Shaping a minibinder against a RelE/ParE family toxin

The target is a type II toxin-antitoxin system RelE/ParE family toxin from Pseudonocardiaceae, or possibly one domain of it: MRQPIWRYYEAPGGGQTAAREIAKELGGDVRLVAKLAGLQDRITSGETLPRDCTPLGDGLVEARLSVQRNEWRLFYAVREDGLVLLALCFAAKKSQTIPRMIKQARKRLAEWDRRV

The starting design is a 93-residue minibinder: RLEEAKRAIEALVSDPNADPDAKRKLKGKFDEADRAGKFDQDVLSILQTIFFRVAGSLIRAGASEAILKNFMIVHITLLEFMPEDAERRAREQ

Here is the predicted structure of the unmutated complex.
């Protein structure tokens, strides 16, 4: 059985990439890197914990992680019949509101879906 | 840095607590990409996914601070290669 793979949103023309944004947000914080890697592994393996993820409809999912007293959100979408996990947005809650993150994730997902 | 990422991968795959199948695949796929001199989106996606499996197994085993630094090097390196590939593809258009 094939495992899903992680893809990362890129704007047409390569101007905005979720991978660059995530790398900047991680900022060399070893514990944050480990927590995100662990979260993405649980998502890939189908071993998510009850508080890891909240489905938002149409395959869009809000994933949560915290390091010490700080909270982050990863927004991703399930696409290609479950074979692709598309990372759309990753940000600290203190830096960006949840509704704003959802709006960006939905915009990026709509753009991705139109590329056929 | 590519050399730094190679050393970090070696450290991770040497840890007996890492999932044996995942660490073999990680090193194999990374070495293959390195020999080809090309880290495109398909390769990077596969490498990231295998890396998460290795990281997950080590986290469940109680990863040390030294191992977490190697996670950082590999994870950040792979994430940074993705926009570089995107920019290269954009220039070729």
């Amino acid at each position: 059985m094939r495992q899903p793979i992680w893809r990362y949103y890129e704007a047409p023309g390569g101007g905005q990439t979720a991978a660059r944004e995530i790398a900047k947000e991680l900022g060399g914080d070893v514990r944050l890197v480990a927590k995100l890697a662990g979260l993405q592994d649980r998502i890939t393996s189908g071993e998510t914990l009850p508080r890891d993820c909240t489905p938002l409809g149409d395959g869009l999912v809000e994933a949560r992680l915290s390091v010490q007293r700080n909270e982050w959100r990863l927004f991703y979408a399930v696409r290609e019949d479950g074979l692709v996990l598309l990372a759309l947005c990753f940000a600290a809650k203190k830096s960006q509101t949840i509704p704003r993150m959802i709006k960006q994730a939905r915009k990026r997902l709509a753009e991705w879906d139109r590329r056929v | 840095r590519l050399e730094e990422a190679k050393r970090a991968i070696e450290a991770l795959v040497s840890d007996p607590n890492a999932d044996p199948d995942a660490k073999r695949k990680l090193k194999g796929k990374f070495d293959e990409a390195d020999r080809a001199g090309k880290f495109d989106q398909d390769v990077l996606s596969i490498l990231q996914t295998i890396f998460f499996r290795v990281a997950g197994s080590l986290i469940r085993a109680g990863a040390s601070e030294a191992i977490l630094k190697n996670f950082m090097i590999v994870h950040i390196t792979l994430l940074e290669f993705m926009p570089e590939d995107a920019e290269r593809r954009a220039r070729e258009q």

The site combines a target strand bearing Trp6 and Tyr8, a helical surface running roughly from Ala19 to Ser45, and nearby loops. The binder meets it with its third and fourth helices. All the structures and binding outcomes here come from computation, and none has been measured. Each step mutates the template, meaning the best design so far.

Does I76P leave predicted binding unchanged? No, it falls sharply. Ile76, in the binder's fourth helix, rests against the target's Ala23 and Leu26, while the proline variant has no reliable pose. Proline lacks the backbone NH that a helix needs, so it may distort the helix as well as remove a hydrophobic contact.

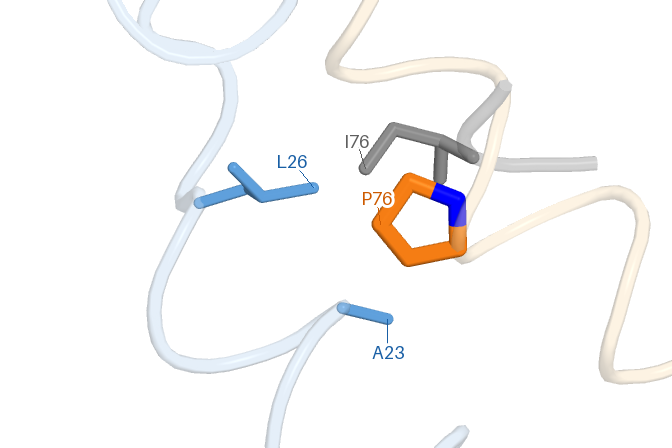
I76P laid onto the template's pose near Ala23 and Leu26, with the old side chain in gray, the new one in orange and target residues in blue. The close-ups each come from a single predicted structure, whose polar contacts are dashed; the description keeps to bonds found in a majority of the models.

Do Q48W, F52H and E80Q together weaken predicted binding? Yes, severely, and the binder can no longer be placed with confidence. In the template's third helix, Gln48 hydrogen-bonds to the target's Tyr8, and Phe52 lies against Trp6, Ala37, Gln40 and Asp41. The binder's Glu80 only grazes Ala23. A bulky tryptophan or a more polar ring could each be disruptive, but this step cannot separate them.

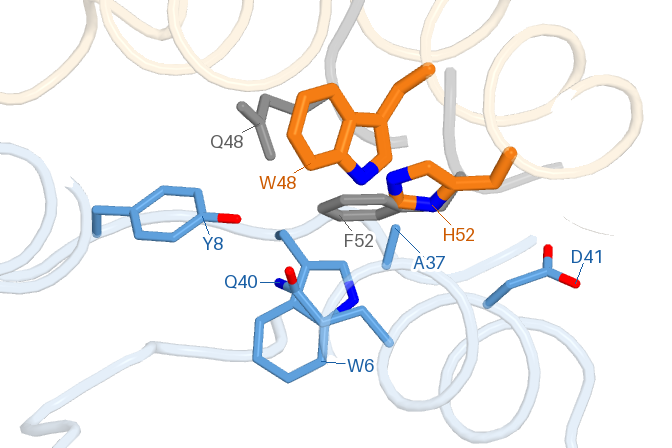
F52H and Q48W with the target's Trp6, Tyr8, Ala37, Gln40 and Asp41.

Where does a variant with R53T, E65K and E87K stand against the template? Far behind in the prediction, with no dependable pose. The binder's Arg53 forms a salt bridge with the target's Asp41 and a hydrogen bond to its Ser45, and Glu87 pairs with the target's Arg20. Glu65 has no lasting contact. Threonine removes one charge pair and Lys87 would face a like charge, which plausibly explains the combined loss.

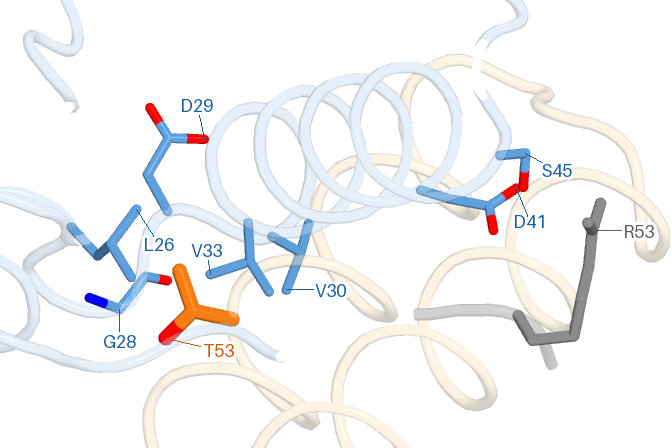
R53T laid onto the template's pose, with target residues including Asp41 and Ser45.

Does Q48M sacrifice binding strength? No, predicted strength improves greatly, and this variant becomes the template. Methionine gives up glutamine's hydrogen bond to the target's Tyr8 but stays against that residue, while the binder's His75 loses touch with Ala37. A flexible, nonpolar side chain probably suits the aromatic ring better than an amide, which is costly to pull out of water.

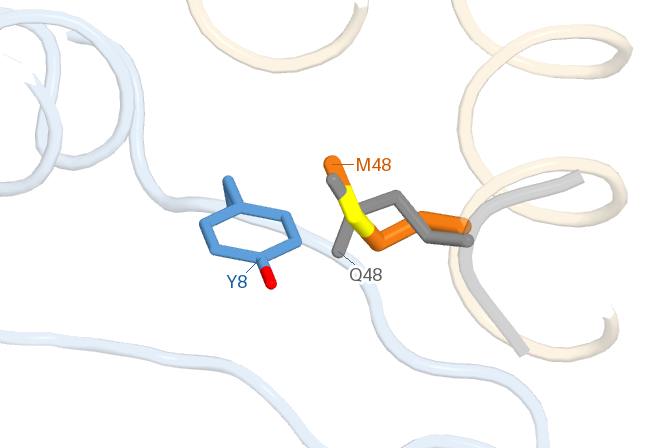
Q48M beside the target's Tyr8.

Is predicted binding the same after A86G? No, it goes down. Ala86, in the binder's fourth helix, brushes the target's Glu10 and Gly14, and glycine brushes only Glu10. Such faint contacts explain little, so the cause may be glycine's poorer ability to hold a helix.

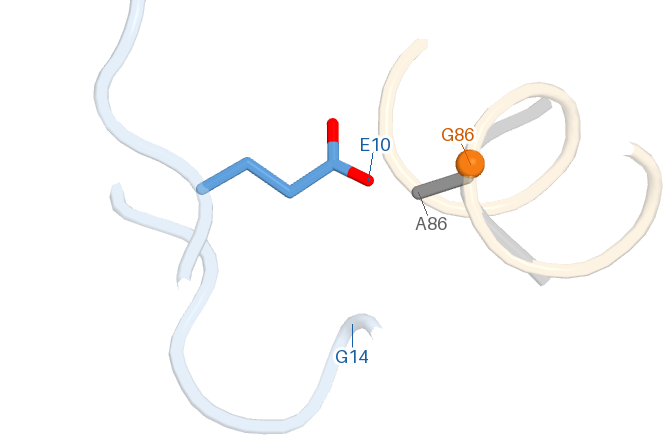
A86G near the target's Glu10 and Gly14.

Does F52K weaken binding? Yes, the predicted loss is large. Lysine hydrogen-bonds to the target's Tyr8 and Gln40 and still touches Ala37, but loses phenylalanine's packing with Trp6 and Asp41. The binder's His75 also slips off Leu36. The new bonds apparently cannot repay the cost of putting a charge where a hydrophobic ring sat.

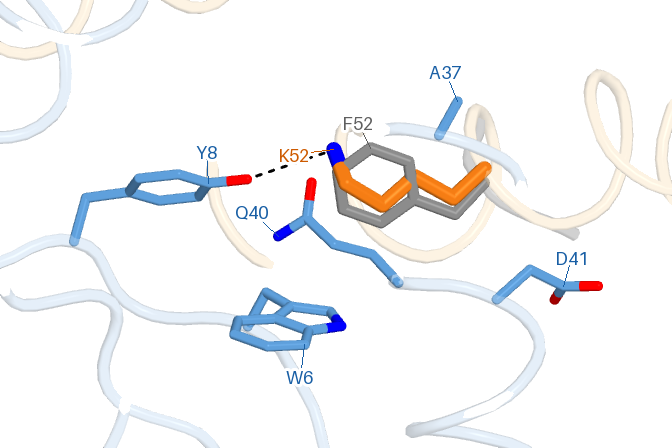
F52K among the target's Trp6, Tyr8, Ala37, Gln40 and Asp41.

How does K69E compare with the template? They are predicted to be about level, so the template stays. Lysine and glutamate at this fourth-helix position both just skim the target's Val30, which suggests that the charge lies too far out to matter.

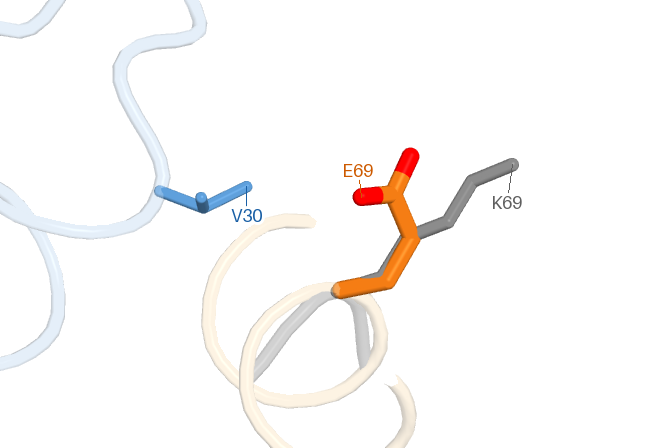
K69E near the target's Val30.

Do F51E, L79G and M82Q cost binding strength? Yes, a great deal by prediction, and no trustworthy pose remains. In the template, Leu79 nestles among the target's Tyr8, Ala19, Ile22 and Ala23, Met82 covers Tyr8 and Ala19, and Phe51 lightly touches Ala37. Each mutation removes hydrophobic surface, and glycine may loosen the helix too, so the blame cannot be pinned on one.

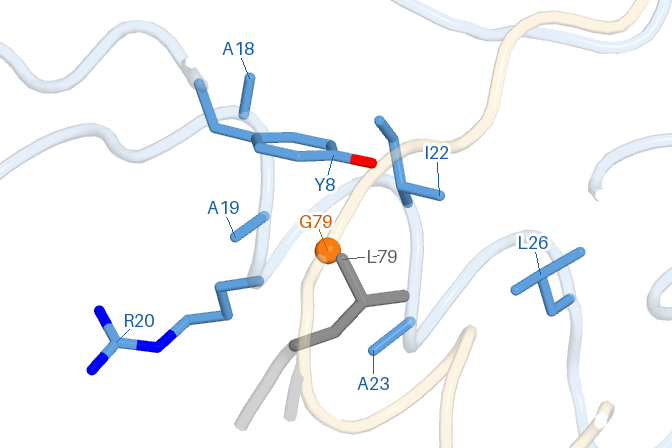
L79G laid onto the template's pose, with target residues including Tyr8, Ala19, Ile22 and Ala23.

Does P83I leave binding as it is? No, predicted binding goes up, and the mutation joins the template. The binder's Pro83 contacts the target's Thr17 and Arg20, whereas isoleucine contacts Ala19 and Arg20. Elsewhere, the binder's Gln41 gains a hydrogen bond and packing with Glu10, and its Phe71 reaches Ala34, although Ile76 leaves Ala23 and Leu79 leaves Tyr8. Isoleucine offers more nonpolar surface and restores a backbone NH to the fourth helix, and either could help.

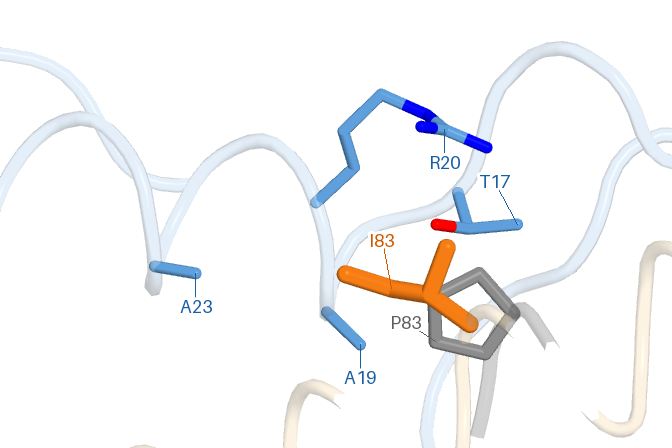
P83I with the target's Thr17, Ala19, Arg20 and Ala23.

Does M48V weaken binding? No, predicted binding looks unaffected, and the template keeps methionine. Valine also sits against the target's Tyr8, and the binder's Leu79 regains its contact with that residue. Nonpolar character seems to matter more here than methionine's length.

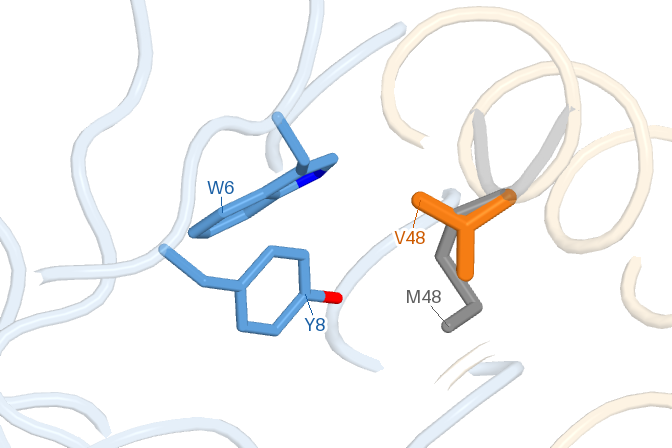
M48V beside the target's Trp6 and Tyr8.

Where does K69E stand now that the template carries Ile83? About level again in the prediction, and it is not adopted. Either side chain makes only glancing contact with the target's Val30.

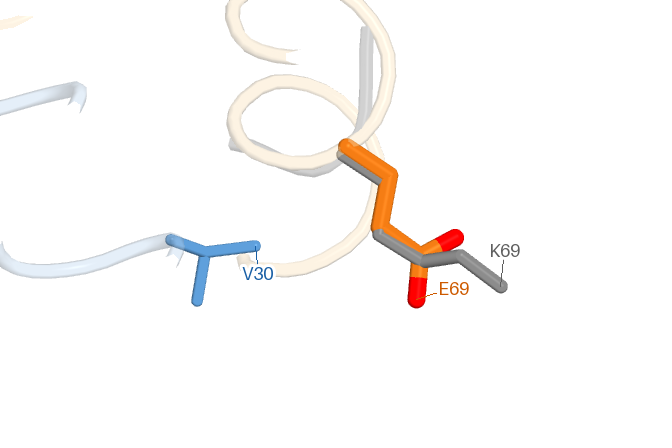
K69E beside the target's Val30.

Do F52L, R53Q and L79N sacrifice binding strength? Yes, predicted strength drops steeply. The binder's Leu52 keeps the target's Trp6, Ala37 and Gln40 but misses Asp41. Gln53 loses arginine's salt bridge to Asp41 and hydrogen bond to Ser45, and Asn79 retains Ala19 but not Ile22 or Ala23. The binder's Gln41 also loses its hydrogen bond to Glu10, and Phe71 leaves Ala34. With both helices affected, no single mutation can be held responsible.

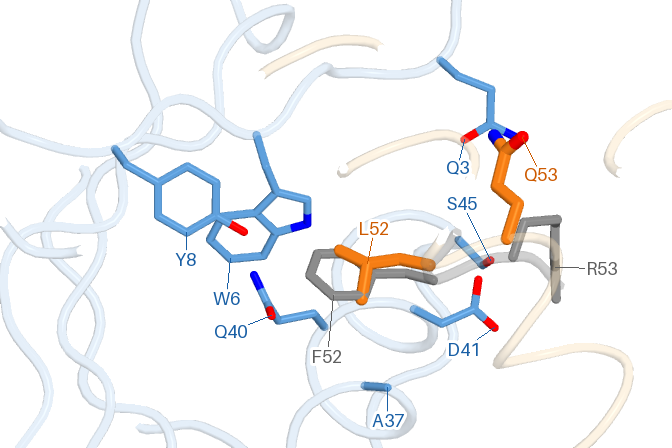
F52L and R53Q with target residues including Trp6, Ala37, Gln40, Asp41 and Ser45.

Is binding unchanged by L68W? Yes, it is predicted to be about the same, and leucine stays. Tryptophan in the fourth helix presses against the target's Val30 and Ala34, which leucine now only grazes. The binder's Ala55 gains Ala37, and Phe71 gains Val33 and Ala37. However, Ile59 leaves Ala34, Arg60 loses its salt bridge to Asp41, and Arg53 loses its hydrogen bond to the target's Ser45. The larger ring appears to trade one set of contacts for another.

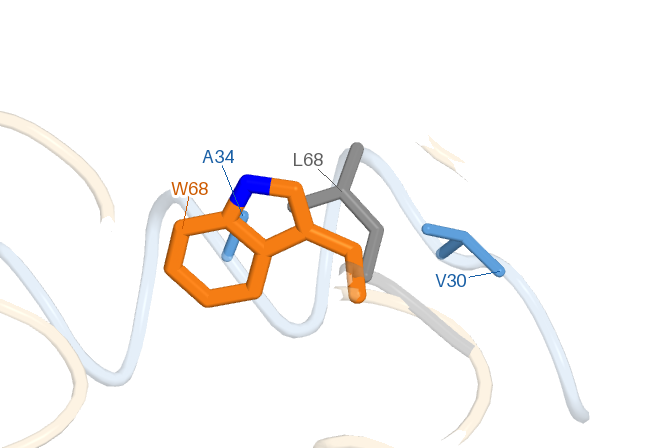
L68W with the target's Val30 and Ala34.

Does F52R weaken binding? Yes, by a wide predicted margin. Arginine keeps contact with the target's Trp6, Ala37 and Gln40 and hydrogen-bonds to Tyr8 and Gln40, but loses Asp41. The binder's Leu68 gains Val30, while Met48 leaves Tyr8, Gln41 stops packing with Glu10, and Thr49 loses its bond to the Trp6 backbone. Since arginine reaches Trp6 and lysine does not, their shared problem is more likely a charge replacing the ring.

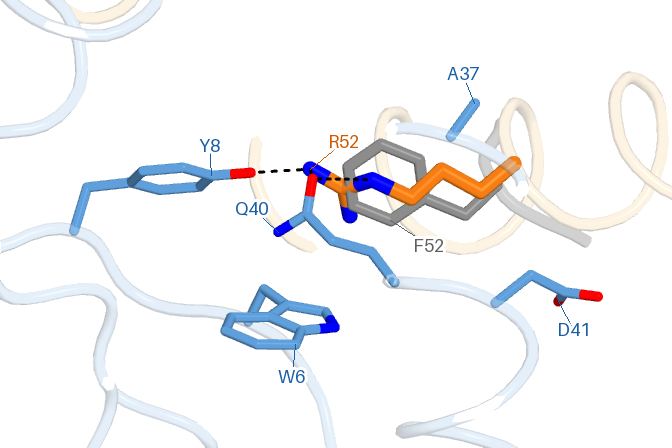
F52R among the target's Trp6, Tyr8, Ala37, Gln40 and Asp41.

How does I76T fare against the template? It is predicted to fall far behind, with no reliable pose. The binder's Ile76 leans on the target's Leu26, and threonine is similarly branched but smaller and polar. Together with the proline result, this suggests the position needs hydrophobic bulk as well as an intact helix.

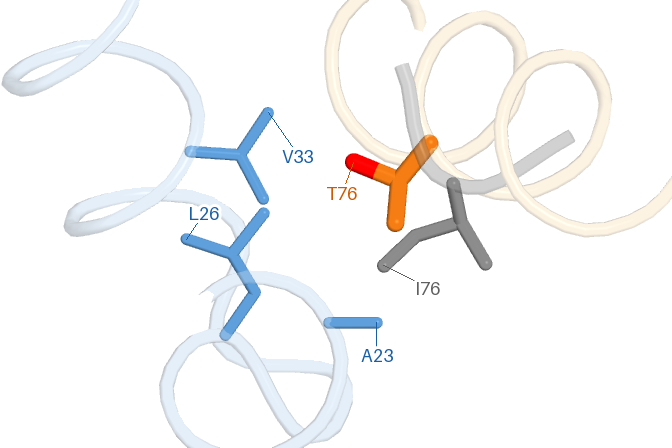
I76T laid onto the template's pose near Ala23, Leu26 and Val33.

Do G28A, K69E and H75Y give up binding strength? No, predicted strength improves, and all are carried forward. The binder's Tyr75 keeps histidine's contacts with the target's Leu26, Val33 and Leu36 and adds hydrogen bonds to Tyr8 and Gln40, while Leu79 returns to Tyr8. The binder's Ala28, like the glycine before it, has no lasting target contact, and Glu69 still skims Val30. Tyrosine is a plausible source of the gain, since its hydroxyl reaches polar partners while its ring stays packed. It is never tested alone, though, and alanine could help by steadying the second helix.

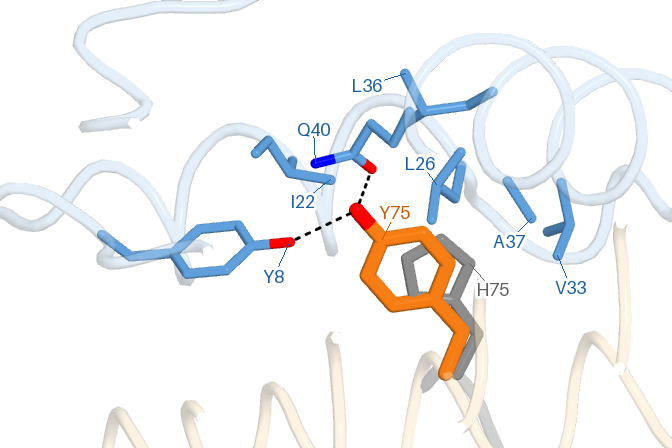
H75Y with target residues including Tyr8, Leu26, Val33, Leu36 and Gln40.

That variant is the best design overall. It carries G28A, Q48M, K69E, H75Y and P83I, has a confidently modelled interface, and is predicted to bind far better than the start.

Its sequence is: RLEEAKRAIEALVSDPNADPDAKRKLKAKFDEADRAGKFDQDVLSILMTIFFRVAGSLIRAGASEAILENFMIVYITLLEFMIEDAERRAREQ

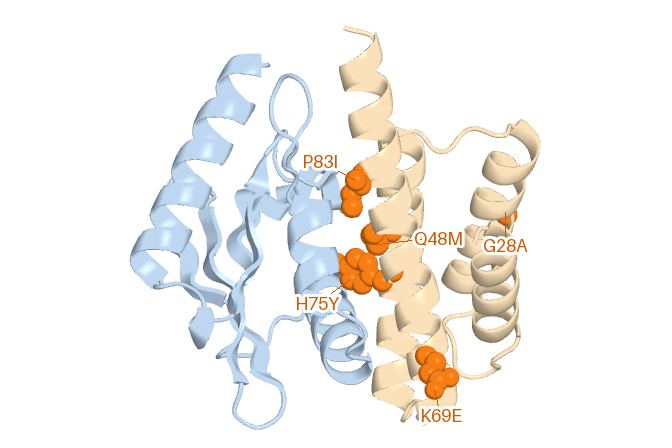
The final complex, with the target in pale blue, the binder in pale orange and side chains that differ from the start as orange spheres.

For this target, the predictions favor a hydrophobic center laid down by two intact helices. The clearest single-mutation evidence supports a nonpolar residue at binder position 48 against the target's Tyr8, phenylalanine at 52 between Trp6 and Ala37, isoleucine at 76 against Leu26, and isoleucine at 83 against Ala19 and Arg20. The binder's Leu79 and Met82 extend this surface, and Tyr75 adds hydrogen bonds within it, though these are tested only in combinations.

Around that center, the favored design pairs the binder's Arg53 and Arg60 with the target's Asp41, Glu87 with Arg20, and Arg89 with Glu10, while the binder's Ser45 and Thr49 hydrogen-bond to the Trp6 backbone. None of these is isolated by a mutation. Binder position 69 tolerates either charge, and extra bulk at 68 brings no net gain. The predictions argue against a positive charge at 52, even one that makes new hydrogen bonds, against proline or a small polar residue at 76, and against glycine at 86.